Researcher: The target is a pyridoxamine 5'-phosphate oxidase family protein from the Rhizobium/Agrobacterium group.

Target sequence: MTDRESREVVAHQNVGHLACVRDNRPYVVPVHYAFDGEKLYVFSLAGQKVDWMRSNPNACLQVEESGEHHRWRSVLVQGTYEELPDTSERHNERLHAWSLLQKRPLWWEPGSSTPGTDSEGKETPIFFSISIAQISGRELVGS

Starting minibinder: MSRSDRSSFYLLWKARDGSFAAYFRVEGDRVTVTLKFAPGVTERQKRRYRRQAERVARWLARIQPYLRH

Predicted complex (target, then binder):
């Protein structure tokens, strides 16, 4: 598959399997994501994938697509984890991720605080991106 | 035994003026969104915030299986 064809699969899907690594041990879980043509974005809670990717940002995402007429495509994204904290530096990218993930153009509240502000001792949700270092795909045409 | 303390309870967002906060909780396969309003918030403002929160809650319920890994 071409780079363009592989990116099309990623753009058409919203669930993939994300692999991360710590201490030479793999961990793989499904994630819901959004893709803007350049980066993948994920909304997550605290957990093992985030802990591991904070320690080693190398990540791999497998995305597959089953089509009609016995078509099947599988794409592998090798990329880098980057957390999007609630800071002035990351504010616009965080809003962009939020809009993409909700499939809505707006995070709109006059005078609102951003999601993920820590207060009252509660945990905050996590936004992160996966930038693409390499992308490749395979397709199978059904017999 | 603190079952309520074991639930994941997260700040979803919060107005800068302190008039509003939204929280969500995951309990097994259920997502609950809770709103808190400051004193003096009007019923019109509350209805506006509730509508926004309902849209976000429906989205969270769709993606809830992917959040807790």
């Amino acid at each position: 598959m071409t780079d363009r064809e592989s990116r099309e699969v990623v753009a058409h899907q919203n669930v993939g399997h994300l692999a991360c690594v710590r201490d030479n041990r793999p961990y793989v879980v499904p994630v819901h994501y959004a893709f803007d043509g350049e980066k993948l974005y994920v909304f997550s809670l605290a957990g093992q994938k985030v802990d591991w990717m904070r320690s080693n940002p190398n990540a791999c995402l497998q995305v597959e697509e089953s089509g009609e007429h016995h078509r099947w495509r599988s794409v592998l994204v090798q990329g880098t984890y980057e957390e999007l904290p609630d800071t002035s530096e990351r504010h616009n990218e965080r809003l962009h991720a939020w809009s993409l993930l909700q499939k809505r153009p707006l995070w709109w509240e006059p005078g609102s605080s951003t999601p993920g502000t820590d207060s009252e001792g509660k945990e905050t949700p996590i936004f992160f991106s996966i930038s693409i270092a390499q992308i490749s795909g395979r397709e199978l045409v059904g017999s | 035994m603190s079952r309520s303390d074991r639930s994941s309870f997260y700040l979803l967002w919060k107005a800068r003026d302190g008039s509003f906060a939204a929280y969500f909780r995951v309990e097994g396969d259920r997502v609950t969104v809770t709103l808190k309003f400051a004193p003096g918030v009007t019923e019109r403002q509350k209805r506006r915030y509730r509508r926004q929160a309902e849209r976000v809650a429906r989205w969270l319920a769709r993606i809830q299986p992917y959040l807790r890994h």

Modeller: Every structure and outcome here is predicted, and nothing rests on a binding measurement.

Researcher: What do F24Y in the binder's second strand, W59F and L67A in its helix do?

Modeller: The modelled interface deteriorates, so the start remains the reference. All three original side chains lie against target Phe43, and binder Trp59 also hydrogen-bonds to the target's Leu101 backbone. The variant cannot be placed reliably, so lost packing is only a possible cause.

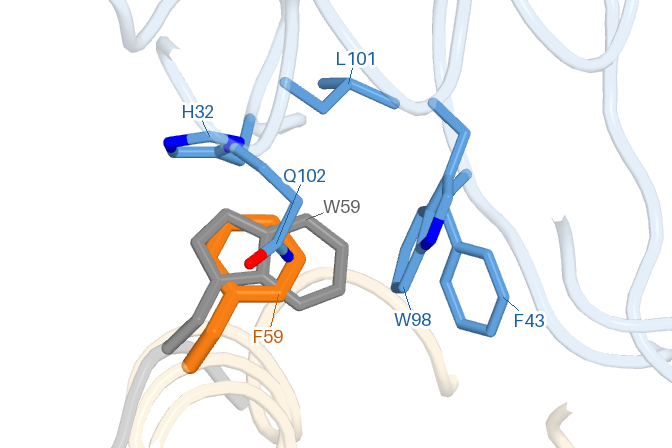
W59F, old side chain gray and new orange, with target His32, Phe43, Trp98, Leu101 and Gln102 in blue. Each close-up shows one of several predicted models, with close polar atoms joined by dashes; a bond that most other predictions lack is treated as absent in the text.

Researcher: And R16L in a loop, with R55K in the helix?

Modeller: The modelled interface holds level, and the reference stays. The binder shifts, and its position 16 trades a backbone hydrogen bond with target Gly111 for one with Trp107. Binder Lys55 still puts positive charge beside target Arg104.

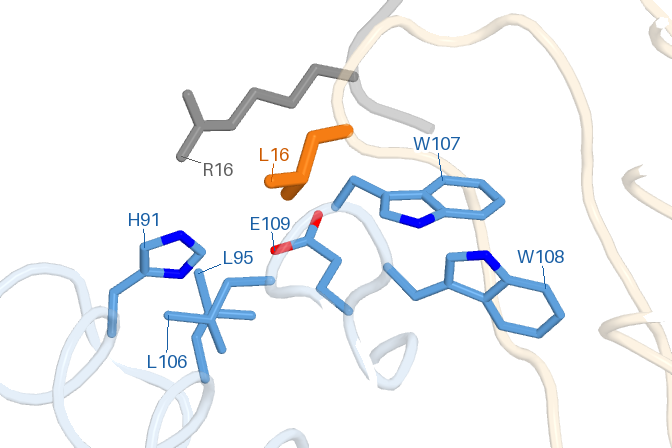
R16L, old binder overlaid on the new pose, with target Trp107, Trp108 and Glu109.

Researcher: What about Q52D in the helix and H69N at the C-terminus?

Modeller: This improves the modelled interface and becomes the reference. Binder Asp52 keeps contact with target Trp108 and adds a hydrogen bond to Trp107. Where histidine simply rests against target Val29 and Pro30, binder Asn69 hydrogen-bonds to target Lys49 and the Pro30 backbone. Both short polar side chains plausibly help, though their effects are not separated.

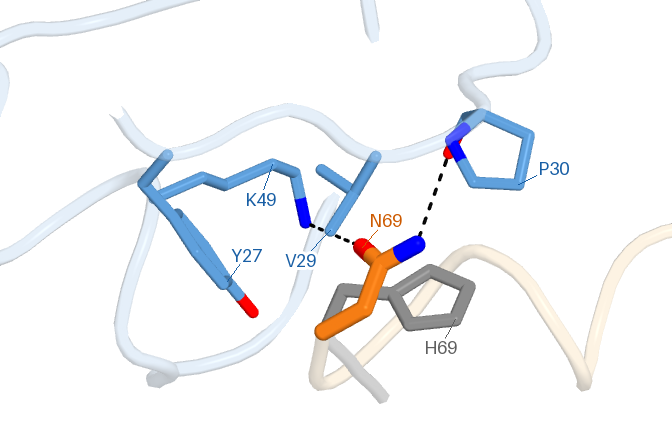
H69N with target Tyr27, Val29, Pro30 and Lys49.

Researcher: How does loop substitution S8N fare with D52A and L67I?

Modeller: The modelled interface deteriorates. Binder Ala52 cannot keep the hydrogen bond to target Trp107, and binder Asn69 loses its bond to target Pro30, which may explain it. Binder Ile67 still meets target Phe43 and Leu45, while position 8 makes no lasting contact either way.

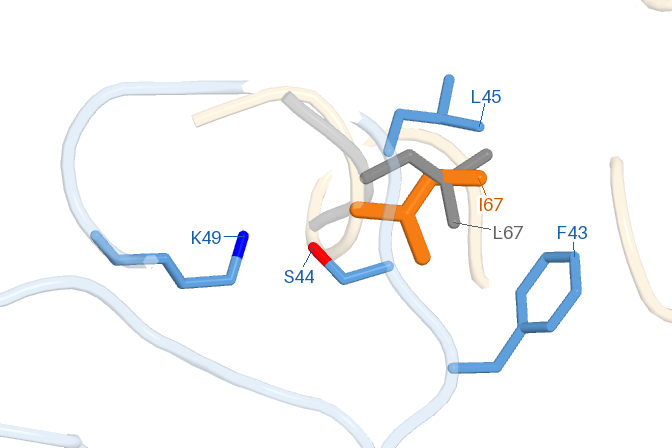
L67I with target Phe43, Ser44, Leu45 and Lys49.

Researcher: And L11A and Y23N in the strands, with Y66L in the helix?

Modeller: The modelled interface is about as good, so the reference stands. Binder Leu66 retains target Pro30, Val31 and His32 but misses Val15. Binder Ala11 loses target Gly111, and position 23 stays out of contact. A new salt bridge from binder Arg68 to target Glu123 may compensate.

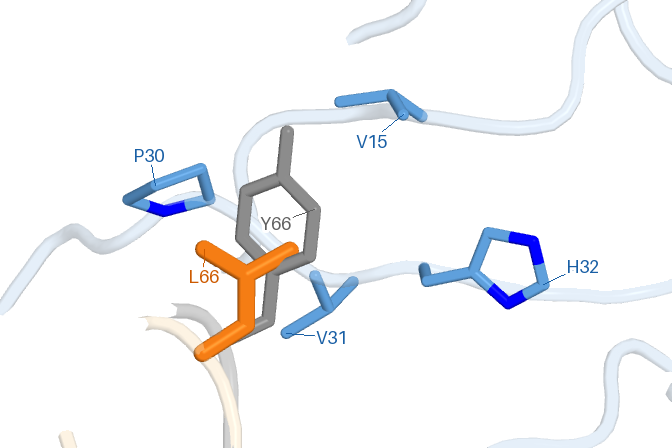
Y66L with target Val15, Pro30, Val31 and His32.

Researcher: What follows from L12W in the first strand and K36E in the third?

Modeller: There is little net change, and neither is kept. Binder position 12 exchanges packing against target Phe43 and Trp98 for a backbone hydrogen bond with Gly111, so the larger ring apparently finds no pocket. Binder position 36 remains unengaged.

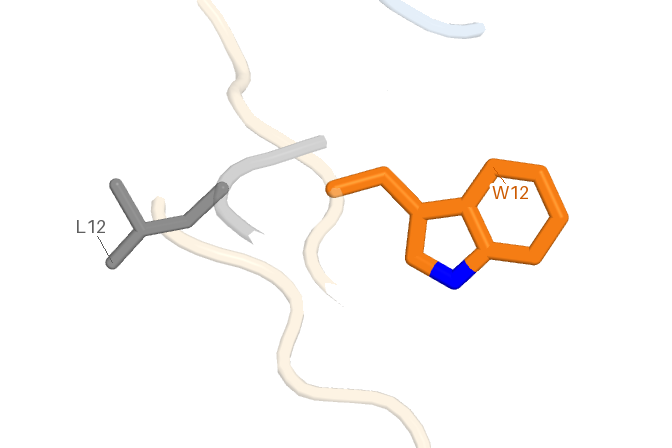
L12W, with the old binder overlaid on the new pose.

Researcher: What about W13Y in the first strand, with W59N and N69S?

Modeller: The modelled interface deteriorates sharply. In the reference, both binder tryptophans touch target Trp98, and binder Asn69 bonds to target Pro30 and Lys49. Asparagine at 59 offers far less nonpolar surface than tryptophan, but with no dependable placement, no single substitution can be blamed.

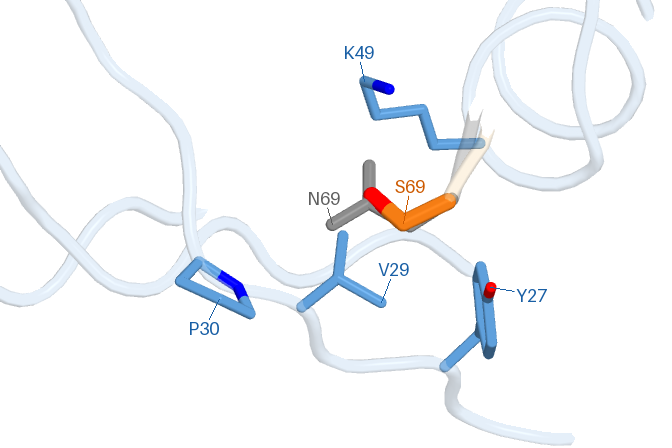
N69S with target Tyr27, Val29, Pro30 and Lys49.

Researcher: And F9L in a loop, with L11P in the first strand?

Modeller: The modelled interface improves, giving a new reference. Binder Leu11 reaches only target Gly111, whereas proline also meets Ser112, Thr124 and Pro125. Its compact ring may fit well between these target loops. Binder position 9 only grazes the target before and after, though its share is unknown.

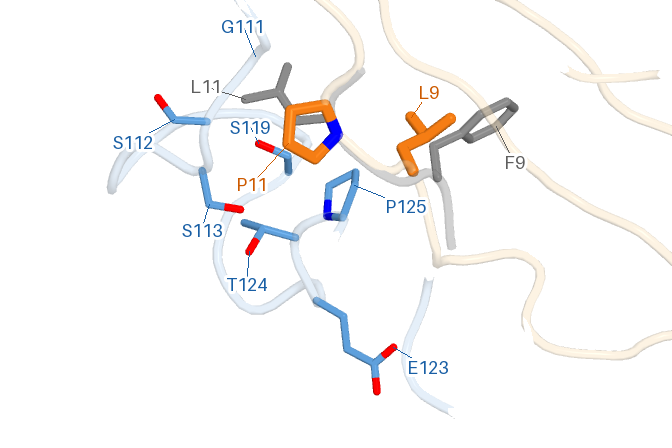
L11P and F9L with target Gly111, Ser112, Ser119, Thr124 and Pro125.

Researcher: What does a step with D52N and R55H do?

Modeller: It leaves the modelled interface about level and is not kept. Binder His55 stays against target Arg104 without the like-charge pairing. However, binder Asn52 loses target Trp108, and binder Pro11 loses target Gly111 and Ser112, so the effects may cancel.

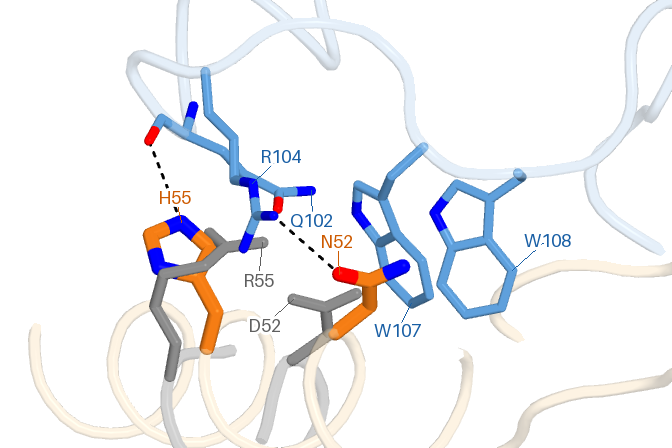
R55H and D52N with target Gln102, Arg104, Trp107 and Trp108.

Researcher: And R55M with L67F?

Modeller: Here the modelled interface deteriorates greatly. Binder Met55 sheds the charge but hardly reaches target Arg104, while binder Phe67 still contacts target Phe43 and Leu45. Binder Trp59 and Asn69 lose their hydrogen bonds to target Leu101 and Pro30, respectively. Perhaps the bulkier ring unsettles the helix, but either substitution could contribute.

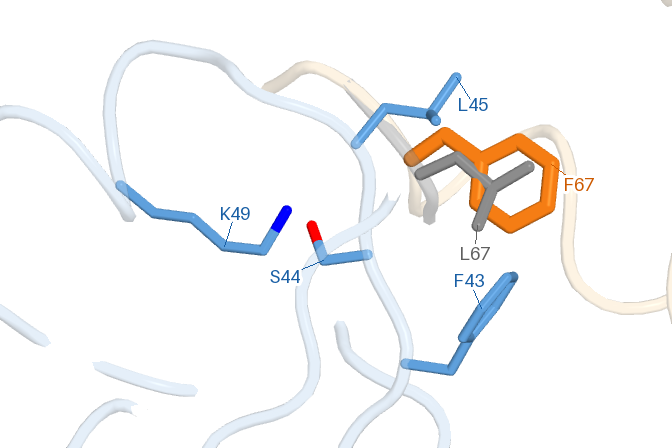
L67F with target Phe43, Ser44, Leu45 and Lys49.

Researcher: What happens with W13Y, Y66R and, in the second strand, V26L?

Modeller: The modelled interface deteriorates severely. In the reference, binder Trp13 touches target Trp98 and Trp108, binder Val26 skims target Leu45, and binder Tyr66 covers target Val15, Pro30, Val31 and His32. Arginine may suit that largely nonpolar patch poorly, but the new arrangement is too uncertain to tell.

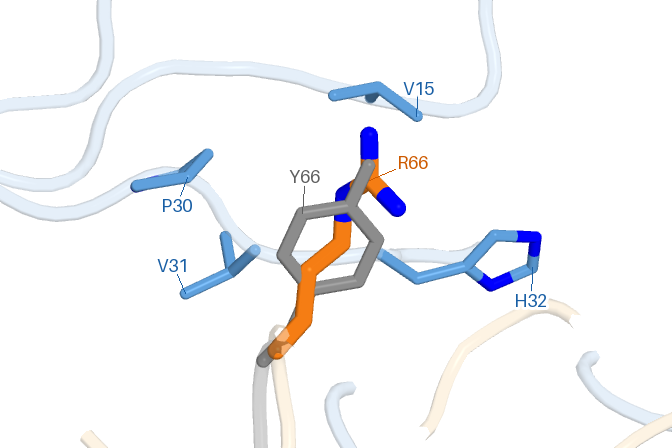
Y66R with target Val15, Pro30, Val31 and His32.

Researcher: How about F24I, with Y49F in the helix?

Modeller: With this pair the modelled interface deteriorates. Binder Phe24 spans target Phe43, Leu45 and Pro125, and the shorter isoleucine holds none of them. Either ring at binder position 49 touches target Trp107, so the loss at 24 seems the likelier cause.

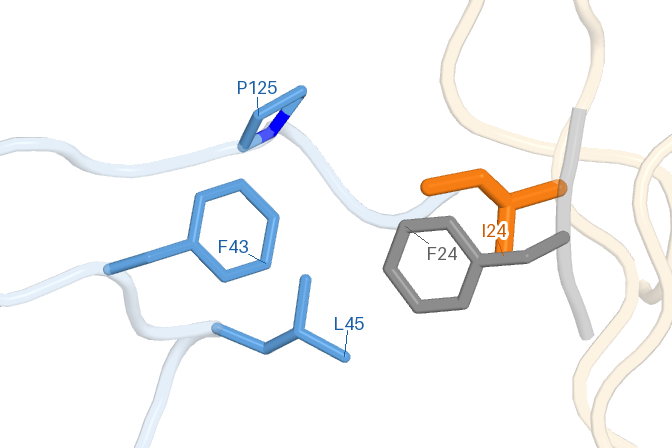
F24I with target Phe43, Leu45 and Pro125.

Researcher: And S8N with P11T?

Modeller: The modelled interface holds steady, as does the reference. Binder Thr11 replaces proline's loop packing with a backbone hydrogen bond to target Glu123, suggesting that proline is not essential. Binder Asn8 again finds no stable partner.

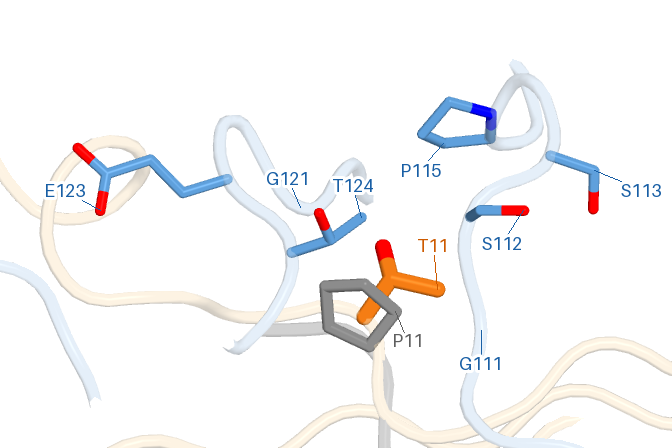
P11T with target Gly111, Ser112, Glu123 and Thr124.

Researcher: What about K14R in the first strand and L60I in the helix?

Modeller: The modelled interface deteriorates. Binder Arg14 keeps the backbone bond to target Glu109 and adds a salt bridge, but loses lysine's hydrogen bond to target Ser112. Binder position 60 gives up a faint contact with target Phe43. These modest changes do not clearly explain the result.

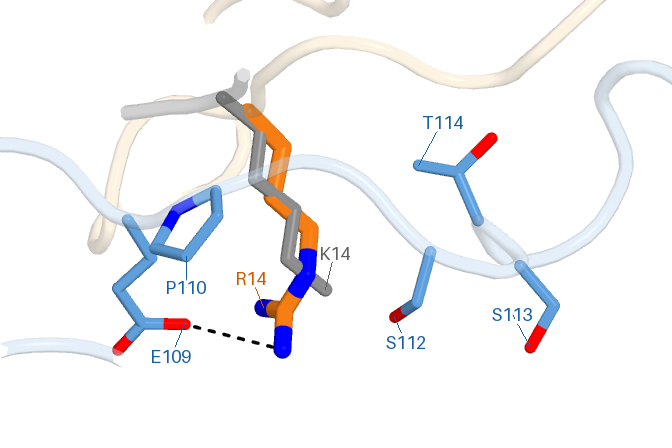
K14R with target Glu109, Pro110, Ser112, Ser113 and Thr114.

Researcher: And Y10I, W13A and A21R, all in the strands?

Modeller: Together they improve the modelled interface, and all enter the reference. Binder Ile10 keeps target Leu45, Glu123 and Pro125 and adds Thr124. Binder Ala13 loses target Trp98 but retains Trp108, so a large ring appears unnecessary there. Binder Arg21 hydrogen-bonds to target Thr114, where alanine makes no steady contact, and binder Arg68 gains a salt bridge to target Glu123.

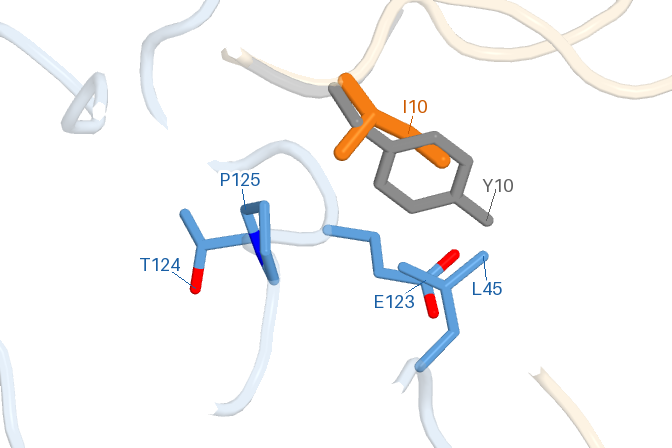
Y10I with target Leu45, Glu123, Thr124 and Pro125.

Researcher: What does K14R do alongside R6E in a loop and Q45R in the helix?

Modeller: The modelled interface is essentially level, and none is kept. Binder Arg14 again forms a salt bridge with target Glu109, binder Glu6 gains a backbone hydrogen bond to target Lys122, and binder position 45 stays clear. This hints that L60I accounts for the earlier setback with K14R, without proving it.

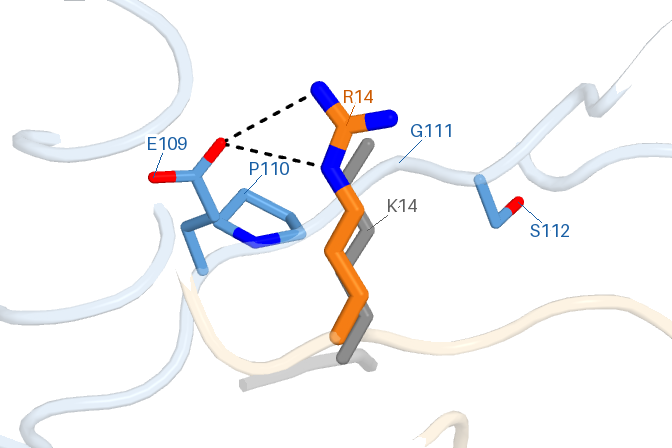
K14R with target Glu109, Pro110, Gly111 and Ser112.

Researcher: Which design comes out best overall?

Modeller: The one carrying F9L, Y10I, L11P, W13A, A21R, Q52D and H69N. Its modelled interface improves greatly over the start and is predicted with confidence.

Final sequence: MSRSDRSSLIPLAKARDGSFRAYFRVEGDRVTVTLKFAPGVTERQKRRYRRDAERVARWLARIQPYLRN

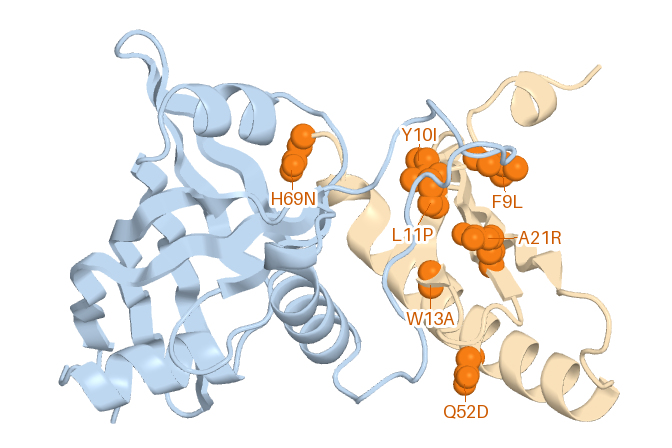
The final complex, target pale blue and binder pale orange, with side chains that differ from the start as orange spheres.

Researcher: So what does this target want from a binder?

Modeller: The predictions favor a hydrophobic core of binder Phe24, Trp59 and Leu67 against target Phe43, Leu45 and Trp98, with tyrosine or leucine at binder position 66 covering target Pro30 to His32. Around that, they favor short hydrogen-bonding side chains: binder Asp52 facing target Trp107, and binder Asn69 facing target Pro30 and Lys49. Along the target's loops, the best design uses compact binder Ile10 and Pro11, backbone bonds from binder Leu12 and Lys14, and the long reach of binder Arg21.

They disfavor designs that replace binder Phe24, Trp59 or Leu67, even conservatively, or put arginine at 66. Removing the like charge beside target Arg104 brings no net gain in the combinations tried. Since substitutions always come in groups, each of these preferences remains an inference.